# Fitting a nanobody to a scorpion profilin-like protein

How does a binder cover a surface that is oily in the middle and charged at the edges? This site on a profilin-5-like protein from Centruroides combines strands and neighboring helices, with exposed nonpolar side chains, backbone groups available for hydrogen bonding, and charges of both signs. The binder is a nanobody, numbered sequentially along its chain, as is the target.

Target sequence, possibly one domain of the protein: MSWSQYVTRLTNIPVGQGKCIFAAFHNLSDGKCFAQEPSRSPNVSPEEIKCIKRGFNSPGILFTSGVTLKGLRFVYLTSIDNTILARKRNLGCVIIKCPKLHAVLIGIYSCNETVNNVFKQMAEIVESCNYPSI

Starting nanobody: QVQLQESGGGLVQAGGSLRLSCAASGTTVSIADPGWYRQAPGKEREFVATIFRGGRTYYADSVKGRFTISRDNAKNTVYLQMNSLKPEDTAVYYCAVFDRRYGLTEYWGQGTQVTVSS

Folding the sequences together gives this model.
């Protein structure tokens, strides 16, 4: 399955089952997007990815800076393993580091979804990317 | 199931103090990153304080030096001591915990109203 198909799958999940309204893969080295859905939506910028990268290394800084995606500042909540959680009004985000790809998967969801369902859908994709079946 | 019960809100004059409590069941606050958030009328919910992994505390700049987060593991309860209260601290205060034992789940309390009169 291509990276484009993965982000399309996240945005096509039924409402209430972990649907993302936006999903993207970004390279951690240069911060550039290599798949996103909707394809015409503004990108998360390389500078925003750089801040996320620092946040994975030193999560406490995110309580002060927040987590910014597409110019929107989310309130940082917590990091668990390779995952950052943040919230803004009726939106939430889940950001999962994909170590073997040297990348991150970003999902933005609306408040009619639970973070658990969004995380589970995204984590399955990250697992497929990191440990493909032989 | 995780359940959160907040208490200790109320009306207080500026310069006064309140202590908020958040009693948790179904998870232990020592392994879940408990935190306090607040929402004033017409404003977005904002971060107030958290006890992060390893026991390290973080505070919003607007409350540093005035508010103290703590926990009592025997009572499975998180506290927010609020001193030197200002009218701009008026908000509904929510506790939250993040539990990874059964996936990655956020739990929020119902909120407690804090009103600071001038």
């Amino acid at each position: 399955m291509s990276w484009s198909q993965y982000v399309t799958r996240l945005t096509n999940i039924p409402v209430g089952q972990g649907k993302c309204i936006f999903a993207a893969f970004h390279n951690l080295s240069d911060g550039k997007c290599f798949a996103q859905e909707p394809s015409r939506s503004p990108n998360v910028s390389p500078e925003e990815i750089k801040c996320i990268k620092r946040g994975f290394n030193s999560p406490g800084i995110l309580f002060t800076s927040g987590v910014t995606l597409k110019g929107l500042r989310f309130v940082y909540l917590t990091s668990i393993d390779n995952t950052i959680l943040a919230r803004k009004r009726n939106l939430g985000c889940v950001i999962i580091k994909c170590p073997k790809l040297h990348a991150v998967l970003i999902g933005i969801y609306s408040c009619n979804e639970t973070v658990n369902n969004v995380f589970k859908q995204m984590a399955e994709i990250v697992e497929s990317c990191n440990y493909p079946s032989i | 199931q995780v359940q959160l019960q907040e208490s200790g809100g109320g009306l207080v004059q500026a310069g006064g103090s309140l202590r908020l409590s958040c009693a948790a069941s179904g998870t232990t606050v020592s392994i879940a990153d408990p935190g306090w958030y607040r929402q004033a009328p017409g404003k977005e919910r904002e971060f107030v304080a958290t006890i992060f992994r390893g026991g390290r505390t973080y505070y919003a700049d607007s409350v540093k030096g005035r508010f103290t987060i703590s926990r009592d593991n025997a009572k499975n309860t998180v506290y927010l001591q609020m001193n030197s209260l200002k009218p701009e601290d008026t908000a509904v205060y929510y506790c939250a915990v993040f539990d990874r034992r059964y996936g990655l789940t956020e739990y929020w309390g119902q909120g407690t109203q804090v009103t600071v009169s001038s």

All structures and effects on binding here come from computer predictions of the interface, and none is measured. Each candidate is made from, and compared with, the best design so far, called the current lead. Every change is in the nanobody.

## F52N/E106L

If F52N/E106L goes into the binder, is the complex more or less stable? Much less stable, the prediction says, with no reliable binding arrangement. In the current lead, Phe52 in CDR2 rests against target Pro59, Phe63 and Thr78, while Glu106 in CDR3 forms a salt bridge with target Arg87 and touches Val115. Asparagine gives up the ring and leucine the charge, so either could be responsible.

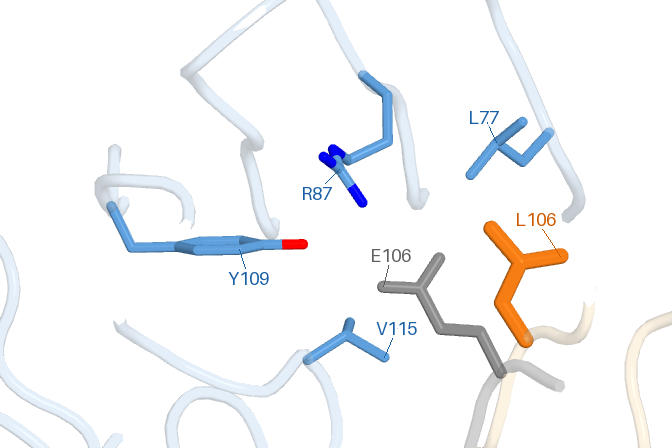
E106L near target Leu77, Arg87, Tyr109 and Val115, with the old side chain gray, the new one orange and target residues blue. The close-ups each come from a single predicted structure, whose polar contacts are dashed; the description keeps to bonds found in a majority of the models.

## Y58H/Y102N

If we make Y58H/Y102N, do we lose affinity? Yes, predicted affinity falls. His58 in CDR2 keeps the tyrosine's contacts with target Gly60 and Phe63 and adds a hydrogen bond to the Gly60 backbone. Asn102 in CDR3 grazes target Asn116 and Lys120, where tyrosine had no steady partner. Elsewhere, binder Phe52 loses target Pro59, and binder Arg53 loses its hydrogen bond to the target Ser79 backbone. These losses may outweigh the new bond.

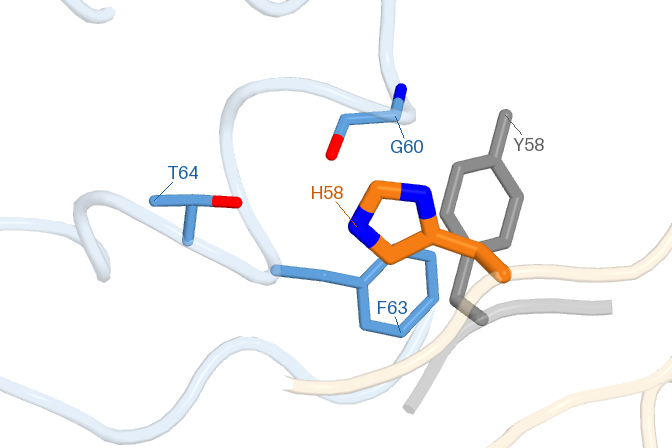
Y58H beside target Gly60, Phe63 and Thr64.

## Y58W/L104S

Is Y58W/L104S expected to enhance or reduce affinity? It is expected to reduce it sharply, and no convincing complex emerges. Leu104 in CDR3 normally nestles among target Ile80, Leu85 and Phe119 while its backbone hydrogen-bonds to Asn116. Serine is probably too small and polar for that patch, though tryptophan at 58 might also crowd target Gly60 and Phe63.

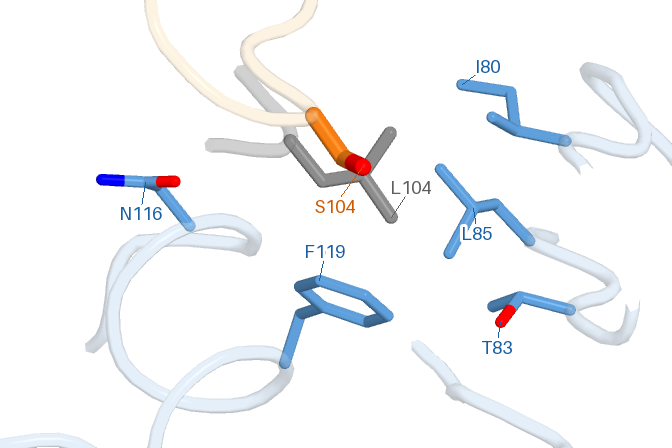
L104S among target Ile80, Thr83, Leu85, Asn116 and Phe119.

## F98G

With F98G, is binding tightened or loosened? Greatly loosened, by the look of the model, which cannot place the binder with confidence. Phe98 in CDR3 lies over target Leu77 and Thr78. Glycine removes that cover entirely and probably makes the loop floppier too.

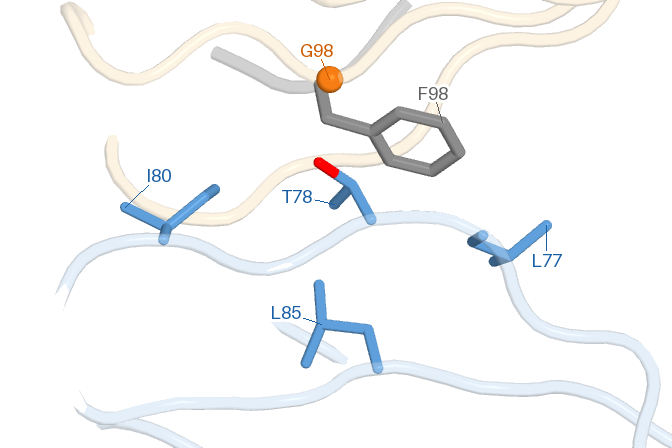
F98G near target Leu77, Thr78, Ile80 and Leu85.

## T50W/F98Q

Would the complex be more or less stable with T50W/F98Q? Far less stable by prediction, with its geometry left uncertain. Thr50 in CDR2 already touches target Phe63, so tryptophan may not fit. Glutamine at 98 offers a polar amide where a ring covered target Leu77. The two effects cannot be separated.

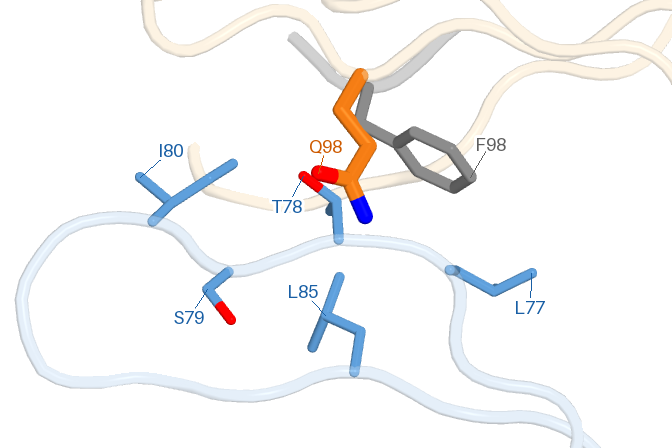
F98Q, laid onto the earlier design's pose, near target Leu77, Thr78, Ser79, Ile80 and Leu85.

## F98Y

Does F98Y cost us affinity? Yes, predicted affinity falls steeply, and no dependable pose remains. Tyrosine retains the ring that meets target Leu77 and Thr78, adding only a hydroxyl. Together with the glycine result, this suggests a snug nonpolar space that needs filling but cannot accommodate an extra polar group.

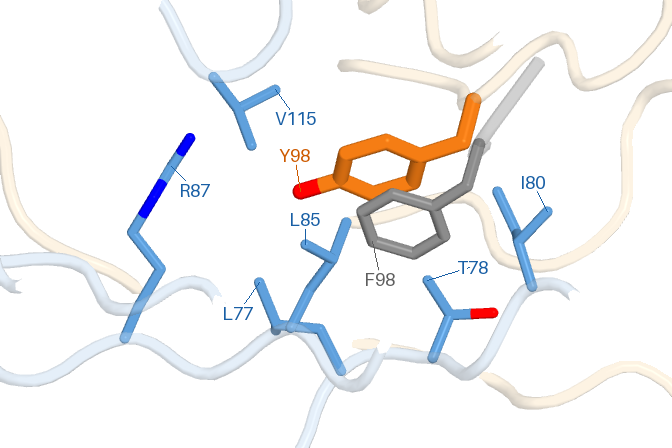
F98Y with target Leu77, Thr78, Ile80, Leu85, Arg87 and Val115.

## Y102K/G103A

Should Y102K/G103A be affinity-enhancing or affinity-reducing? It is expected to be strongly reducing, with no trustworthy docking. Binder Tyr102 has no steady target contact and Gly103 only brushes target Asn116, so lost contacts explain little. Lysine might be repelled by target Lys120, or alanine might hinder a CDR3 turn that relies on glycine.

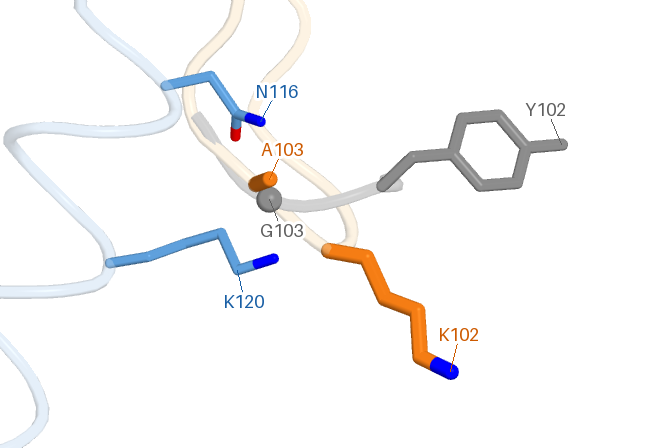
Y102K/G103A near target Asn116 and Lys120.

## E106D

Does E106D tighten or loosen binding? It appears to loosen it greatly, leaving the modelled pose in doubt. Aspartate keeps the negative charge but is one methylene shorter. The salt bridge to target Arg87, and the contact with Val115, probably depend on glutamate's reach.

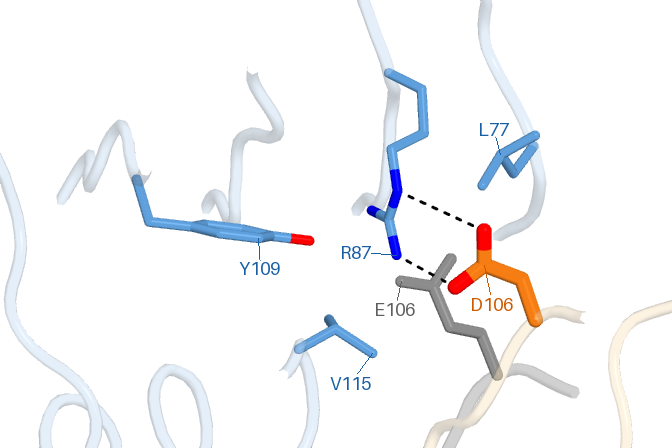
E106D near target Leu77, Arg87, Tyr109 and Val115.

## G103I

If G103I goes in, is the complex more or less stable? Much less stable, as computed, and the binder finds no clear position. Binder Gly103 makes only glancing contact with target Asn116, but it adjoins Leu104. A branched side chain may clash or distort the turn that presents the leucine, which would also fit the result with alanine.

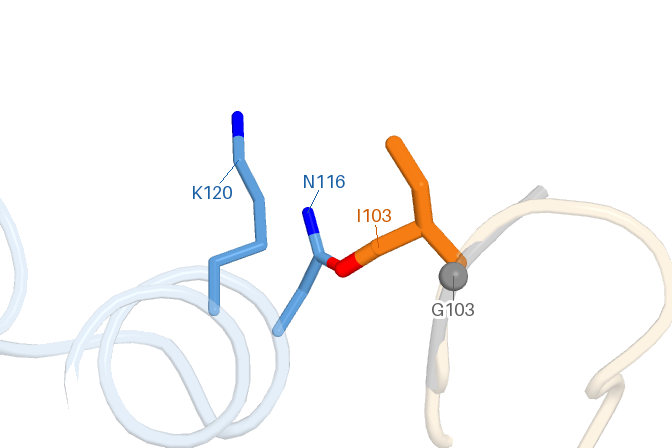
G103I beside target Asn116 and Lys120.

## D33N

If we make D33N, do we lose affinity? No, we gain a great deal in the prediction. Asn33 in CDR1 keeps aspartate's hydrogen bond to target Thr78 and adds one to the Ser79 backbone. An amide can donate hydrogen bonds as well as accept them, and is cheaper to bury than a charge, which may explain the gain.

The surroundings adjust too. Binder Tyr37 hydrogen-bonds to the target Leu77 backbone and leaves Val75, while binder Arg53 trades the Ser79 backbone for a salt bridge with target Asp81. Binder Tyr58 reaches target Pro59, and binder Leu104 loses its contact with Ile80. This candidate becomes the current lead.

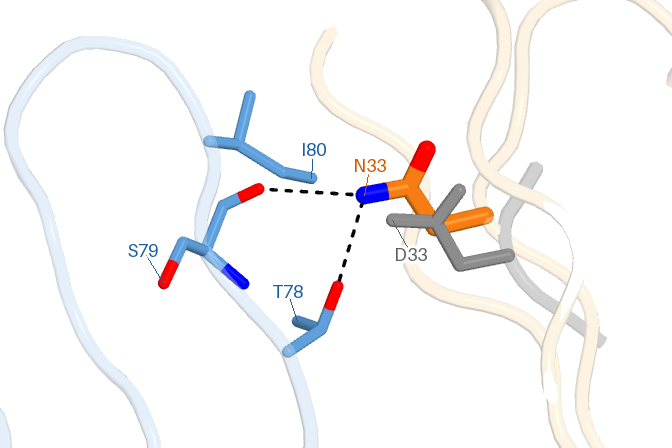
D33N beside target Thr78, Ser79 and Ile80.

## Y58F

Is Y58F expected to enhance or reduce affinity? Neither, to any clear degree. Phenylalanine still meets target Gly60 and Phe63, although its contact with Pro59 lapses, as does that between binder Thr105 and target Asn116. The hydroxyl seems dispensable, and the current lead keeps Tyr58.

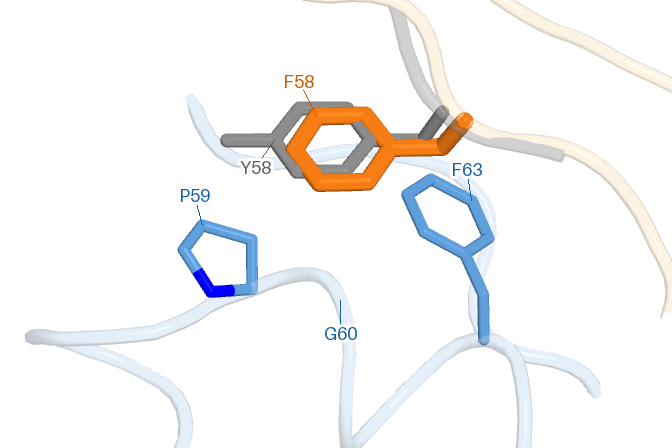
Y58F against target Pro59, Gly60 and Phe63.

## F52W/T105N

With F52W/T105N, is binding tightened or loosened? Tightened, judging by the model. In the current lead Phe52 touches target Pro59 and Phe63, and tryptophan extends that coverage to Tyr76, Thr78 and Ser79. Asn105 in CDR3 contacts target Asn116 just as threonine did, while binder Arg53 loses its salt bridge to Asp81. The broader ring is a plausible cause, but neither change is tested alone. Both are carried forward.

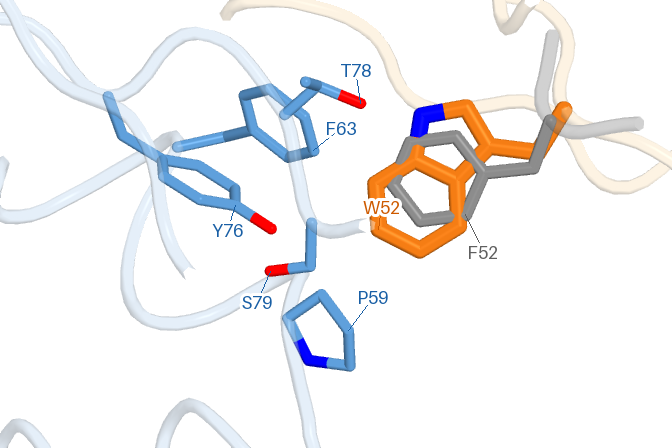
F52W against target Pro59, Phe63, Tyr76, Thr78 and Ser79.

## L104E

Would L104E make the complex more or less stable? Far less stable, according to the prediction. In the current lead, Leu104 sits among target Ile80, Thr83, Leu85 and Phe119. Glutamate loses all that packing and retains only a backbone-to-backbone hydrogen bond with target Asn116. A carboxylate probably gives up too much hydration to settle on this oily patch.

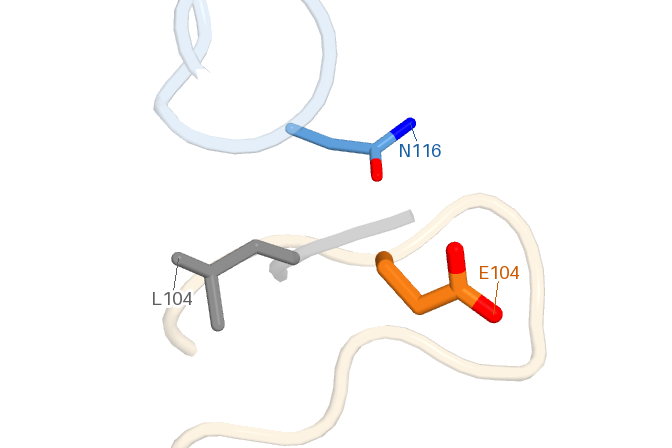
L104E near target Asn116, with the old binder laid onto the new pose.

## E106K

Do we lose affinity with E106K? Yes, heavily in the prediction, which yields no credible complex. Lysine puts a positive charge where glutamate paired with target Arg87, presumably turning attraction into repulsion. With the aspartate result, this suggests that both charge and length matter.

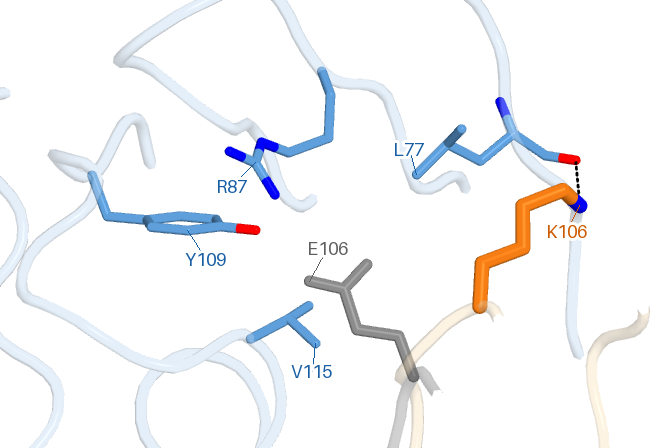
E106K near target Leu77, Arg87, Tyr109 and Val115.

## W52M/L104R

Is W52M/L104R likely to be enhancing or reducing? Strongly reducing is the expectation, and the binding mode is unresolved. Methionine lacks the flat face that Trp52 spreads over target Pro59, Phe63 and the nearby strand. Arginine brings a charge to the patch around target Leu85 and Phe119. Either could hurt, though the glutamate result makes the charge a natural suspect.

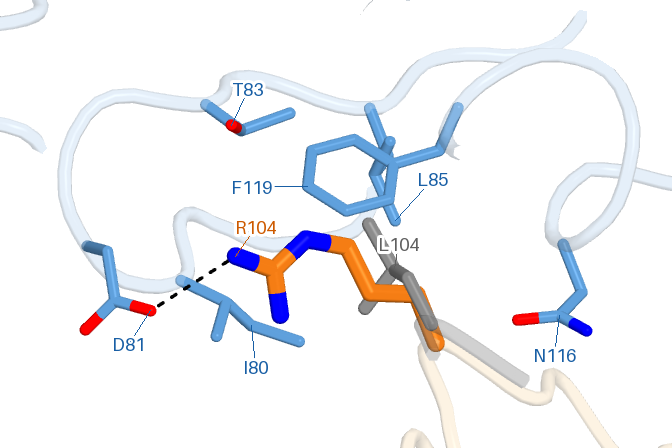
L104R among target Ile80, Asp81, Thr83, Leu85, Asn116 and Phe119.

## D99T

Is binding tightened or loosened by D99T? Seemingly neither, in the model. Asp99 in CDR3 has no steady target partner, and threonine only skims target Ile80, while binder Leu104 loses touch with Thr83. The position appears peripheral, and the change is not kept.

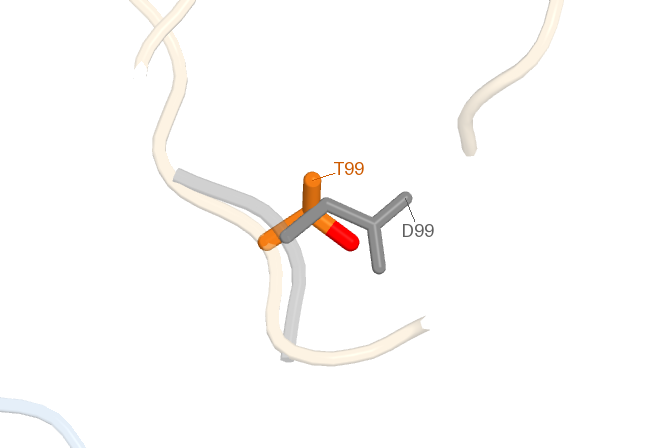
D99T, with no target residue close enough to be drawn.

## L104I

If L104I goes into the binder, is the complex more or less stable? About equally stable, as predicted. Isoleucine keeps target Ile80, Thr83 and Phe119 and the backbone hydrogen bonds to Asn116. It misses Leu85, and binder Arg100 loses contact with Phe119. Unlike serine, glutamate or arginine, it preserves leucine's size and oiliness, which seems sufficient. The current lead retains Leu104.

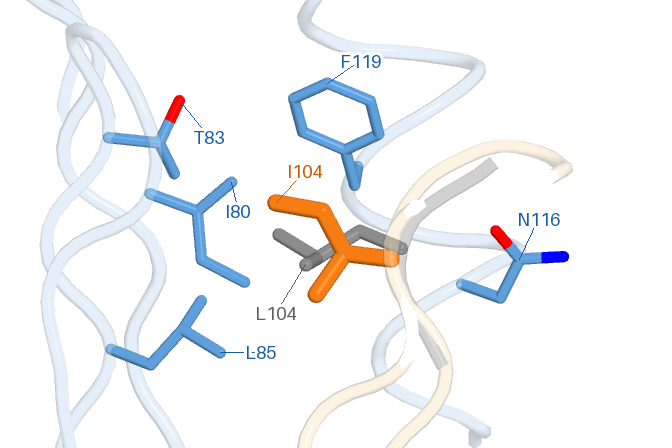
L104I among target Ile80, Thr83, Leu85, Asn116 and Phe119.

## P34V/Y102G

If we make P34V/Y102G, do we lose affinity? No, predicted affinity rises. Position 34 in CDR1 has no steady target contact as proline or valine. Binder Tyr102 only grazed target Asn116 and Lys120, whereas Gly102 hydrogen-bonds to Lys120 through its backbone. Binder Arg53 regains its salt bridge to target Asp81, although binder Trp52, Asn105 and Glu106 lose packing against target Tyr76, Asn116 and Val115, respectively. Glycine may let the loop approach in a way that asparagine and lysine do not, but valine could contribute indirectly. Both changes are kept.

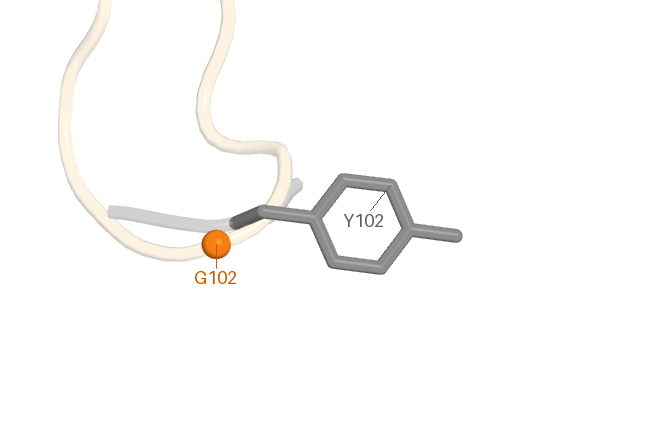
Y102G, with no target residue close enough to be drawn.

## The resulting design

The best design overall carries D33N/P34V/F52W/Y102G/T105N. Its interface is modelled with confidence, and it is predicted to bind far better than the starting nanobody.

Its sequence: QVQLQESGGGLVQAGGSLRLSCAASGTTVSIANVGWYRQAPGKEREFVATIWRGGRTYYADSVKGRFTISRDNAKNTVYLQMNSLKPEDTAVYYCAVFDRRGGLNEYWGQGTQVTVSS

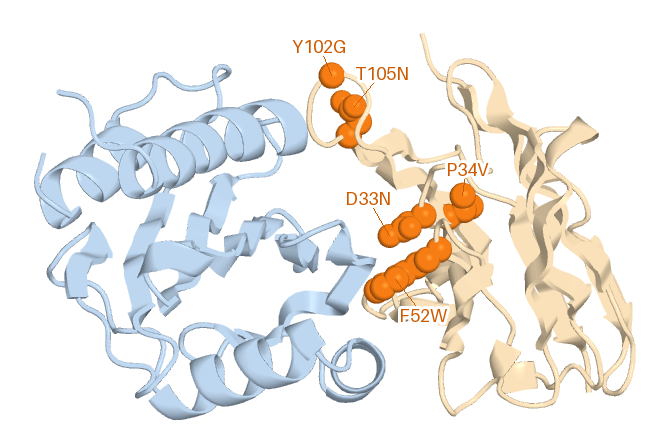
The whole final complex, with the target pale blue, the binder pale orange and side chains that differ from the start as orange spheres.

## What this target wants from a binder

The predictions favor closely fitted nonpolar side chains at the center. Binder position 98 suits phenylalanine, covering target Leu77, Thr78 and Leu85. Position 104 suits leucine or isoleucine against target Ile80, Thr83 and Phe119, with its backbone bonded to Asn116. Around target Pro59 and Phe63, the favored arrangement has tryptophan at binder position 52 and tyrosine or phenylalanine at 58. Binder Phe47 and Thr50 also meet Phe63, while framework residues Tyr37 and Trp108 help cover target Leu77.

Among polar contacts, the models favor neutral asparagine at binder position 33, bonding to target Thr78 and Ser79, and full-length glutamate at 106, pairing with target Arg87. Further salt bridges join binder Glu44 to target Lys88, and binder Arg53 and Arg100 to target Asp81, though these go untested. Glycine is favored at binder position 103 and, less certainly, at 102.

The predictions argue against removing or hydroxylating the ring at 98, adding bulk at 103, putting a charge at 104, and shortening or reversing the charged side chain at 106. Even chemically conservative changes can carry a large predicted cost where the fit is close.